The starting design was an 86-residue minibinder that laid its first helix across the target, a HigA family addiction module antitoxin from Xanthocytophaga.

Target: MQKMTIHPGLIIKSYLTQGQISSSFAAQKMGMHASQFCDILNGKRDLNSRVALLLEQEFGYSARELMHLQAEYDLEKERSLLTKQGLLP

Starting binder: QRLSRTERILLRLQLQQMRAAARHKYERGAEELAAAAGAGEESEASRREFAQLRIYKDIVDRLVEVALPAIEEEEEEEEEEEEEEQ

Predicted starting complex, target first:
């Protein structure tokens, strides 16, 4: 069964919900604007290395692993687009 | 059955999330207990609840401490086997 890759922000959103950690509280601890953080949590903005390092510092999620997931998401998204355009099989 | 690279990443992140959640609950509980003590409202139930949060956090910390290296060791064994097949 082939799985679609998932935006790592959605994974973090699920984790924060499971831990009963509000997104506004997390954004405050990370020193970033809540709207910007929420865009990442909803998959509307890429999780960049700055945010990944802040998540690691405040919550212990591995920044390296988060960036790996973002890269996989980006590649799968672009691969799908190029395949629809006929530029990849 | 071996885990894929992505599955190992997600497993490590899930363990780290469990640790973060347990520590968060412990830290919030400590703040609530301190606030109650400062107001003269600390109760036996509050102390017992906080003690349970500490125990849970310690159990999760120990679980993660054991589980993360085990995942790394399995990953290293898989890499060695792939090199031998070449």
């Amino acid at each position: 069964m082939q799985k679609m890759t998932i935006h790592p922000g959605l994974i973090i959103k699920s984790y924060l919900t499971q831990g009963q950690i509000s997104s506004s509280f997390a954004a405050q601890k990370m020193g970033m604007h809540a709207s910007q953080f929420c865009d990442i949590l909803n998959g509307k903005r890429d999780l960049n290395s700055r945010v990944a390092l802040l998540l690691e510092q405040e919550f212990g999620y591995s920044a390296r692993e988060l960036m790996h997931l973002q890269a996989e998401y980006d590649l799968e998204k672009e691969r799908s687009l190029l395949t629809k355009q006929g530029l990849l099989p | 059955q071996r885990l894929s690279r992505t599955e190992r990443i997600l497993l490590r992140l899930q363990l780290q999330q469990m640790r973060a959640a347990a520590r968060h609950k412990y830290e919030r509980g400590a703040e609530e207990l301190a606030a109650a003590a400062g107001a003269g409202e600390e109760s036996e139930a509050s102390r017992r609840e906080f003690a349970q949060l500490r125990i849970y956090k310690d159990i999760v910390d120990r679980l993660v401490e054991v589980a993360l290296p085990a995942i790394e060791e399995e990953e290293e064994e898989e890499e060695e086997e792939e090199e031998e097949e070449q």

The binder's Ile9, Leu10 and Leu13 rested on a target patch including Tyr15, Tyr61 and Leu69, while its Arg12 formed a salt bridge with target Glu65. Farther along, binder Ala20 and His24 reached target Phe59 and Phe25, respectively. All structures and binding effects here were a model's estimates, and none was measured. Each mutant was built from and compared with the incumbent, the best binder so far.

Serine in place of Gln17 had a positive predicted effect. Glutamine had hydrogen-bonded to the backbone of target Tyr15; serine lost that bond but stayed against target Tyr15 and Tyr61, and binder Ala20 lost its contact with Tyr61. A small side chain may have fitted more easily beside the two rings. This mutant became the incumbent.

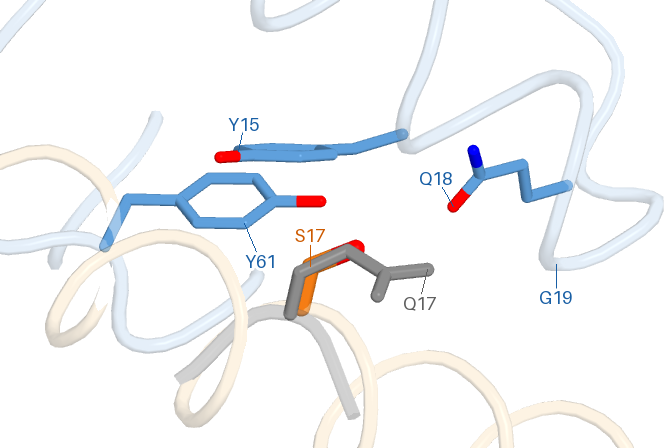
Serine in place of Gln17 near target Tyr15 and Tyr61, with the old side chain gray, the new orange and target residues blue. These views use one predicted model apiece and draw its polar contacts as dashes; the text counts only contacts that most of the models share.

Aspartate in place of Ser17, leucine in place of Ala20 and glutamine in place of Lys25 made the modelled interaction far weaker. No reliable pose emerged. A charge against the target's tyrosines or extra bulk against its Phe59 could have been responsible; Lys25 had only grazed the target.

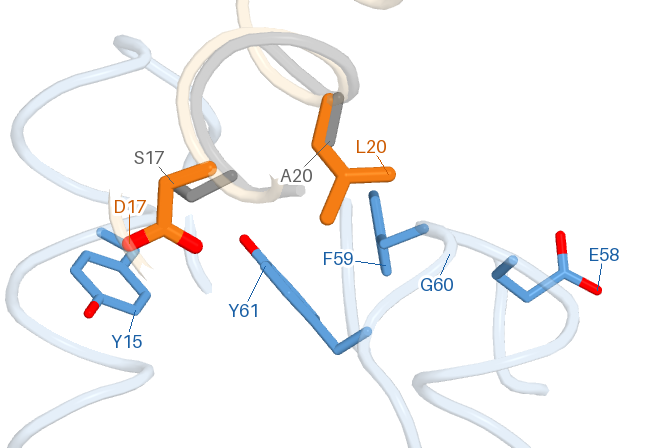
Asp17 and Leu20 overlaid on the earlier pose, near target Tyr15, Phe59 and Tyr61.

Valine in place of His24 was predicted to destabilize the complex. Both residues touched target Ile21 and Phe25, and binder Ser17 even gained a hydrogen bond to target Tyr61. The contacts left the loss unexplained, although valine's branched shape generally suits helices poorly.

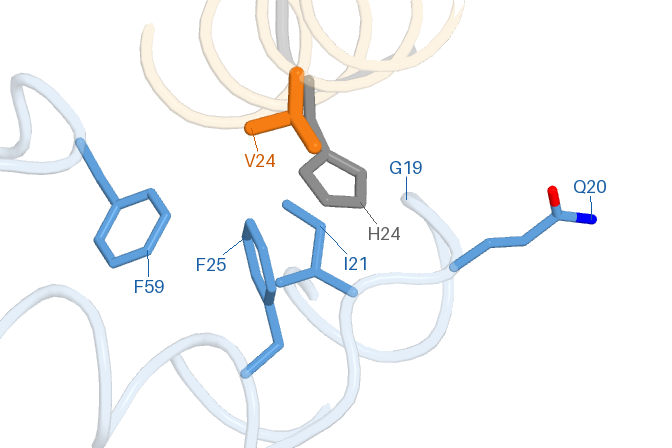
Valine in place of His24 near target Ile21 and Phe25.

With glycine in place of Ala20 and arginine in place of Lys25, the predicted effect was strongly negative. The model could not place the binder with confidence. Glycine removed the methyl group that had met target Phe59 and tends to loosen helices, making it the likelier, though unproven, cause.

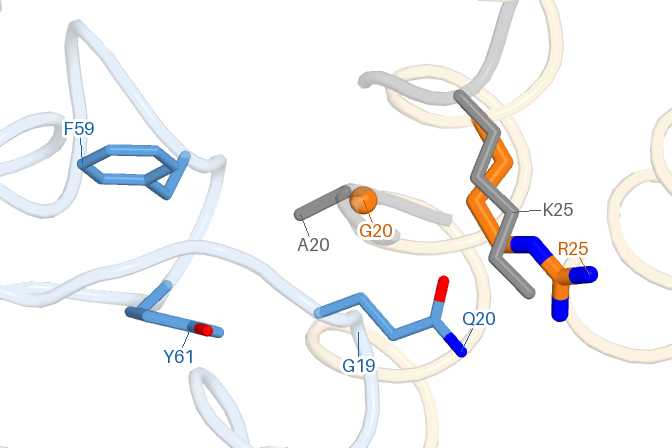
Gly20 and Arg25 with target Gly19, Gln20, Phe59 and Tyr61.

Glutamine in place of Leu10 and tyrosine in place of Leu13 greatly weakened the modelled interaction. The pose became uncertain. Leu10 had been marginal, but Leu13 had nestled among target Tyr15, Tyr61 and Leu66, where a rigid ring may have lacked room.

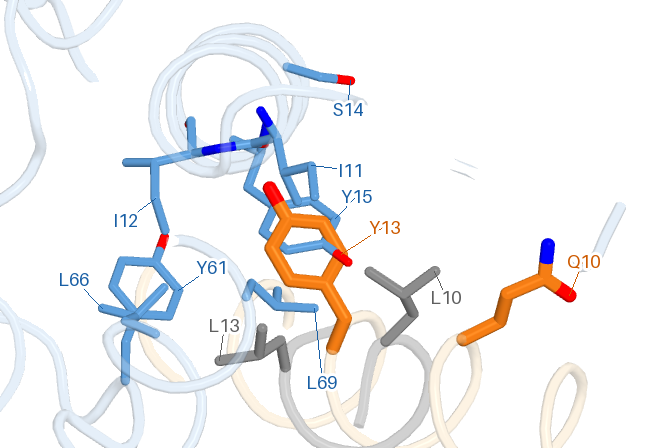
Gln10 and Tyr13 overlaid on the earlier pose, near target Tyr15, Tyr61, Leu66 and Leu69.

Histidine in place of Arg19 was predicted to destabilize the complex severely. Arginine had only brushed target Gly60, and histidine made no lasting contact. Meanwhile, binder Glu75 came close to target Glu65. Repulsion between these acids may have contributed, since the small lost contact hardly explained so large a drop.

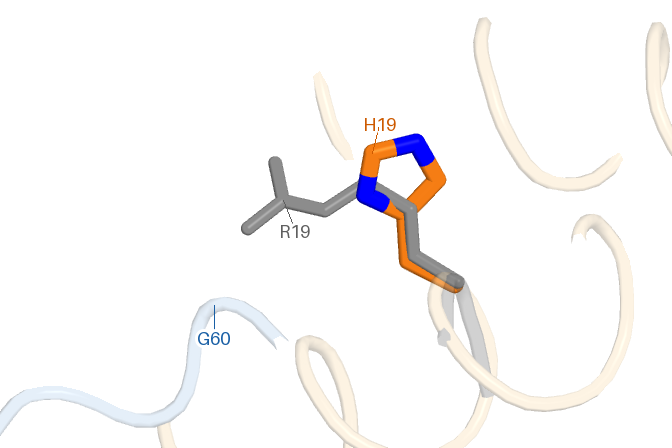
Histidine in place of Arg19 near target Gly60.

For glutamine in place of Thr6 and tyrosine in place of Ile9, the predicted effect was sharply negative. No dependable pose remained. Thr6 had hydrogen-bonded to target Glu72, and Ile9 had sat against target Glu65, His68 and Leu69. Either larger replacement might have disturbed that fit.

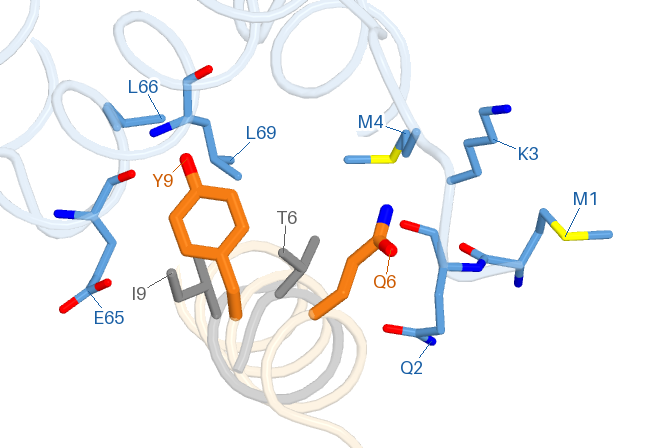
Gln6 and Tyr9 overlaid on the earlier pose, near target Met4, Glu65 and Leu69.

Phenylalanine in place of Leu13, lysine in place of Gln14 and arginine in place of Lys25 left the modelled interaction much weaker. The binder had no convincing placement. Gln14 had touched and hydrogen-bonded to target Tyr15, so that loss could have mattered, as could another ring at binder position 13.

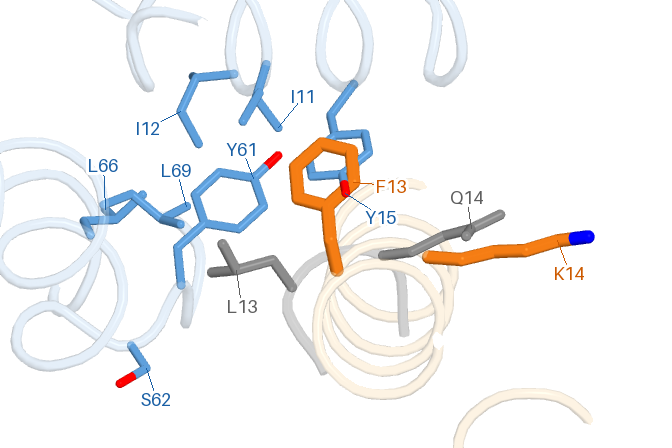
Phe13 and Lys14 overlaid on the earlier pose, near target Tyr15, Tyr61 and Leu66.

Phenylalanine in place of His24 had a large negative predicted effect. It still touched target Ile21 and Phe25, and binder Leu13 added a contact with target Glu65, so the contacts offered no explanation. With both valine and phenylalanine faring worse, histidine's particular shape or polarity seemed to matter.

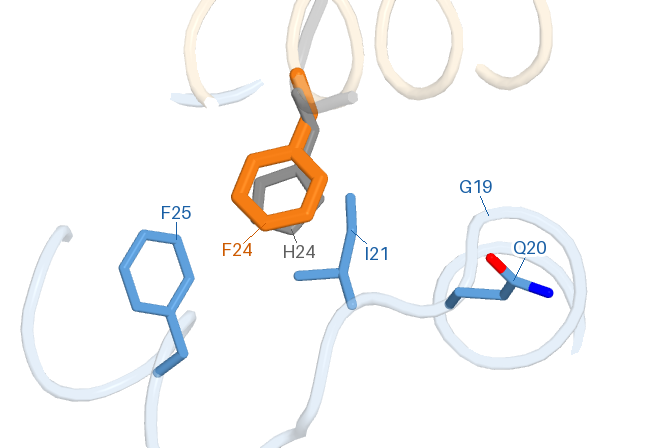
Phenylalanine in place of His24 near target Ile21 and Phe25.

Tyrosine in place of Arg5 and asparagine in place of Arg12 left predicted stability about the same. Tyrosine kept the contact with target His68, asparagine replaced the salt bridge to target Glu65 with a hydrogen bond, and binder Arg19 bonded to the backbone of target Gly60. A neutral polar partner apparently sufficed for Glu65 here. The incumbent stayed.

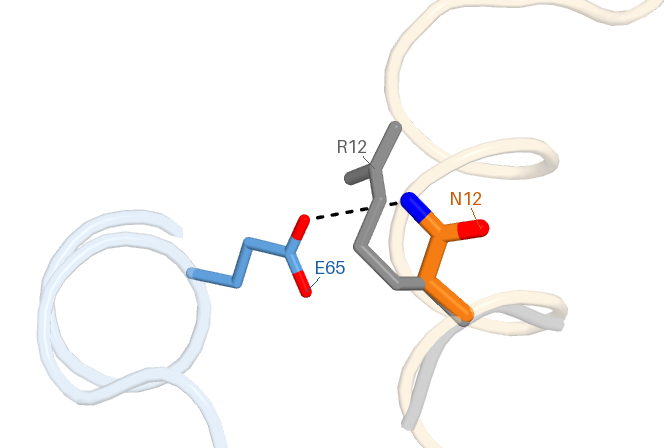
Asparagine in place of Arg12 near target Glu65.

With isoleucine in place of Leu10, the predicted effect was essentially neutral. Where leucine had skimmed the surface, isoleucine settled against target Met4, Ile11 and Leu69 and made a backbone hydrogen bond to target Tyr15. Binder Ser17 and Arg19 also gained hydrogen bonds. More contacts did not mean a better design, and the mutation was not kept.

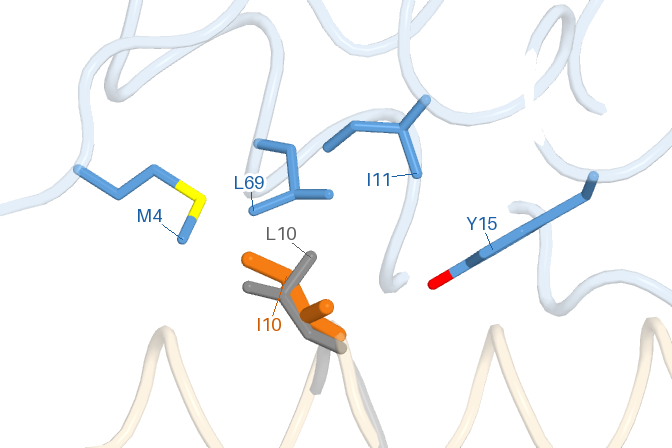
Isoleucine in place of Leu10 near target Met4, Ile11, Tyr15 and Leu69.

Lysine in place of Arg5 and arginine in place of Gln16 strengthened the modelled interaction. Lysine preserved the contact with target His68. Arginine lay against target Tyr61 and Ser62 and bonded to the backbone of target Gly60, whereas glutamine had bonded to that of Ser62. Its longer reach may have suited this loop, though neither mutation was tested alone. Both entered the incumbent.

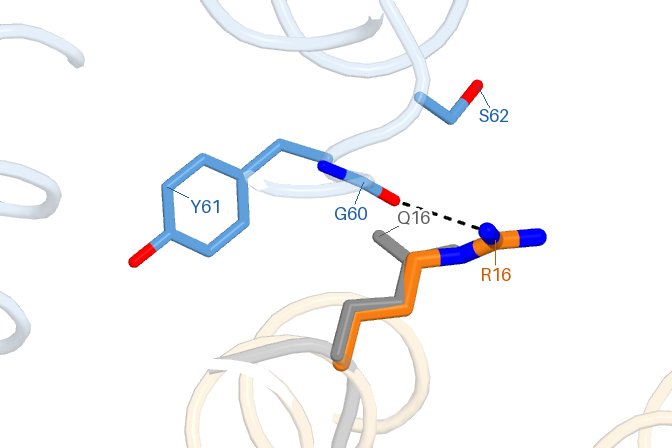
Arginine in place of Gln16 near target Gly60, Tyr61 and Ser62.

Phenylalanine in place of Leu13, glutamate in place of Gln14 and leucine in place of Ala20 were together predicted to be highly destabilizing. No trustworthy pose was found. The original residues had met target Tyr15, Leu66 and Phe59, and crowding at binder position 13 or 20 was again plausible.

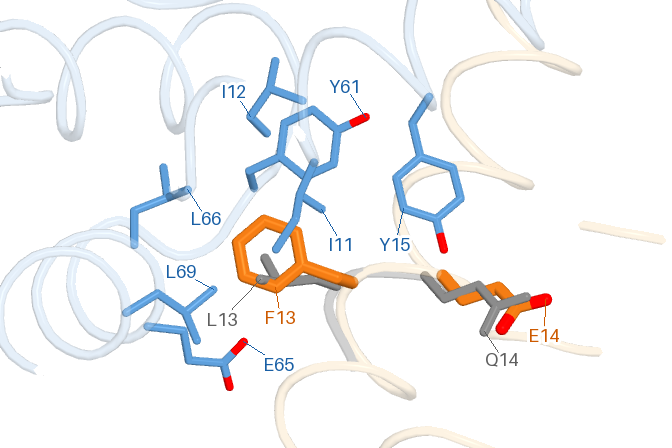
Phe13 and Glu14 near target Tyr15, Tyr61 and Leu66.

Proline in place of Gln14, glutamate in place of Ala51 and arginine in place of Gln52 were predicted to stabilize the complex. Proline leaned on target Tyr15, replacing a backbone hydrogen bond; positions 51 and 52, on the binder's second helix, had no steady target contact before or after. Binder Thr6 switched its hydrogen bond from target Glu72 to His68, Arg16 gained a salt bridge to target Glu65, and Ser17 bonded to target Tyr61, while Leu13 left target Tyr15 and Leu66. Proline can bend a helix and may have reseated this one, but its share was not isolated. All three were carried forward.

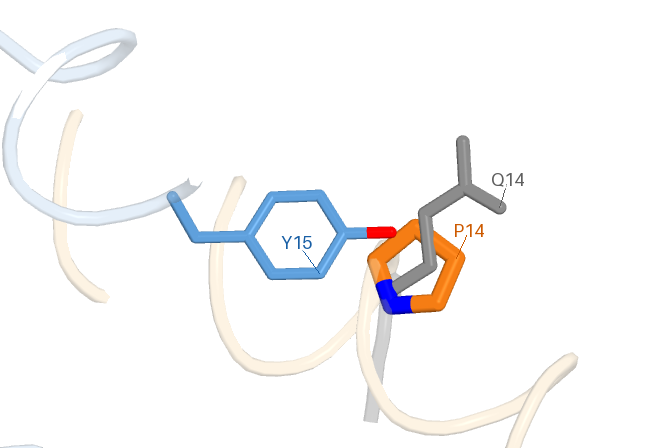
Proline in place of Gln14 near target Tyr15.

Valine in place of Ile9 made the modelled interaction far weaker. Removing a single carbon from the side chain lying against target Glu65, His68 and Leu69 left no credible pose, suggesting that this spot needed precise filling.

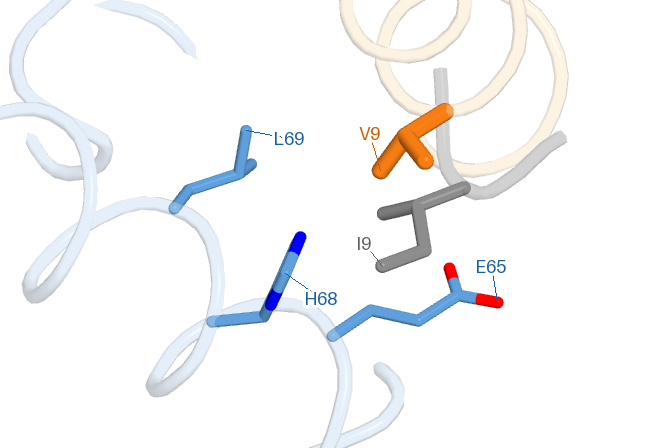
Valine in place of Ile9 near target Glu65, His68 and Leu69.

The predicted effect of asparagine in place of Lys5, serine in place of Arg19 and phenylalanine in place of Ala20 was heavily negative. The binder's placement became uncertain. Serine was probably too short to keep arginine's bond to the backbone of target Gly60, asparagine might have missed target His68, and phenylalanine could have crowded target Phe59.

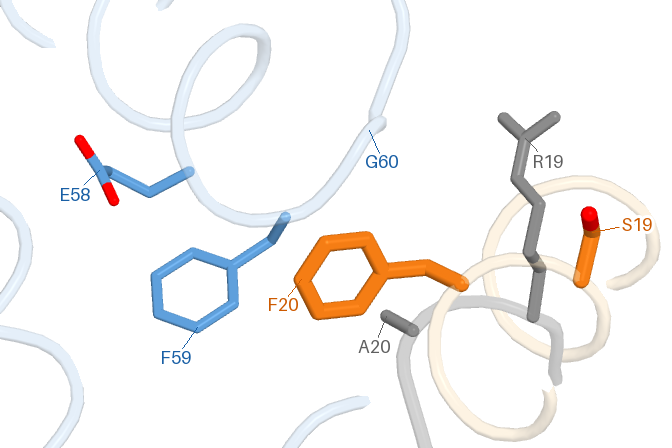
Ser19 and Phe20 near target Glu58, Phe59 and Gly60.

Glutamine in place of both Arg16 and Ser17 was predicted to destabilize the complex greatly. No firm pose survived, and the mutant lacked the side chains that had bridged to target Glu65 and hydrogen-bonded to target Tyr61. Both glutamines had been accommodated in the starting design, so their fit apparently depended on the surrounding sequence.

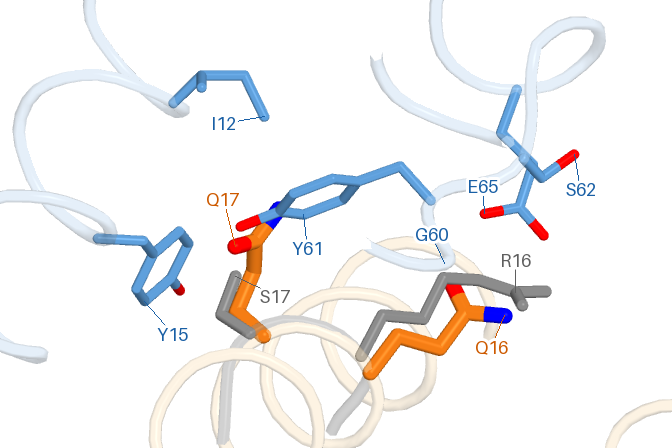
Gln16 and Gln17 overlaid on the earlier pose, near target Tyr15, Tyr61 and Glu65.

Phenylalanine in place of Arg8 had a positive predicted effect. Neither residue made steady contact with the target, so any benefit was presumably indirect, perhaps through the binder's own fold. The mutation was kept.

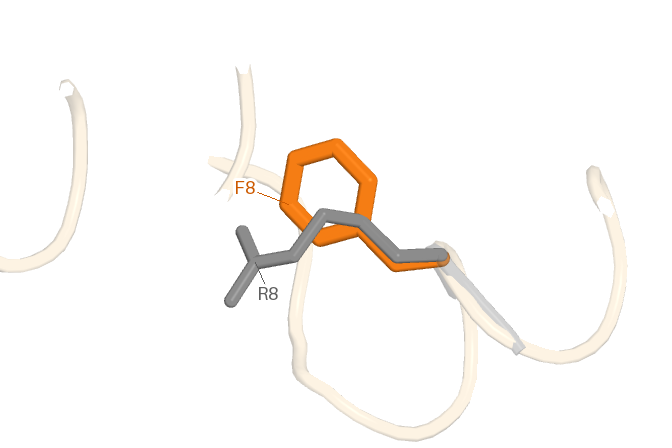
Phenylalanine in place of Arg8, with no target residue close enough to draw.

That mutant was the best overall, with a confidently modelled interface and a far stronger predicted interaction than the starting design. It carried Lys5, Phe8, Pro14, Arg16, Ser17, Glu51 and Arg52.

Final binder: QRLSKTEFILLRLPLRSMRAAARHKYERGAEELAAAAGAGEESEASRREFERLRIYKDIVDRLVEVALPAIEEEEEEEEEEEEEEQ

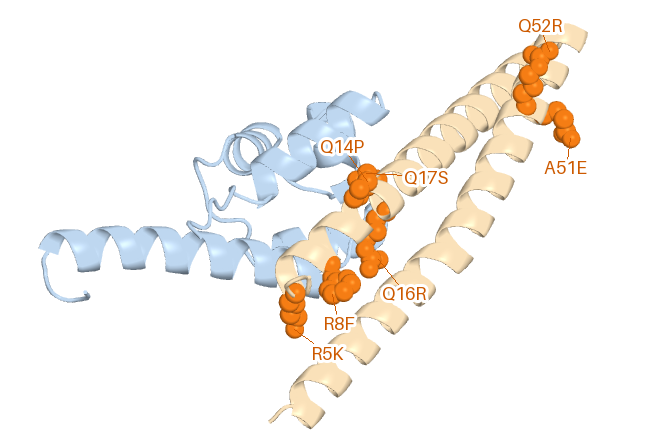
The final complex, with the target pale blue, the binder pale orange and side chains differing from the start as orange spheres.

For this target, the predictions favored one closely fitted helix. Binder position 9 wanted isoleucine against target His68 and Leu69. Around target Tyr15 and Tyr61, the preferred binder residues were Leu13, Pro14 and a small, polar Ser17. Alanine suited binder position 20 against target Phe59, and histidine suited position 24 against target Ile21 and Phe25. Long, basic side chains served the polar edge: binder Arg12 and Arg16 paired with target Glu65, and Arg19 reached the backbone of target Gly60. Binder positions 5, 10 and 12 tolerated some variation.

The predictions argued against shortening the binder's Ile9, putting histidine at 19, or making 24 purely hydrophobic. Rings at binder positions 9 and 13 and any departure from Ala20 also looked unfavorable, although those were only tested alongside other mutations.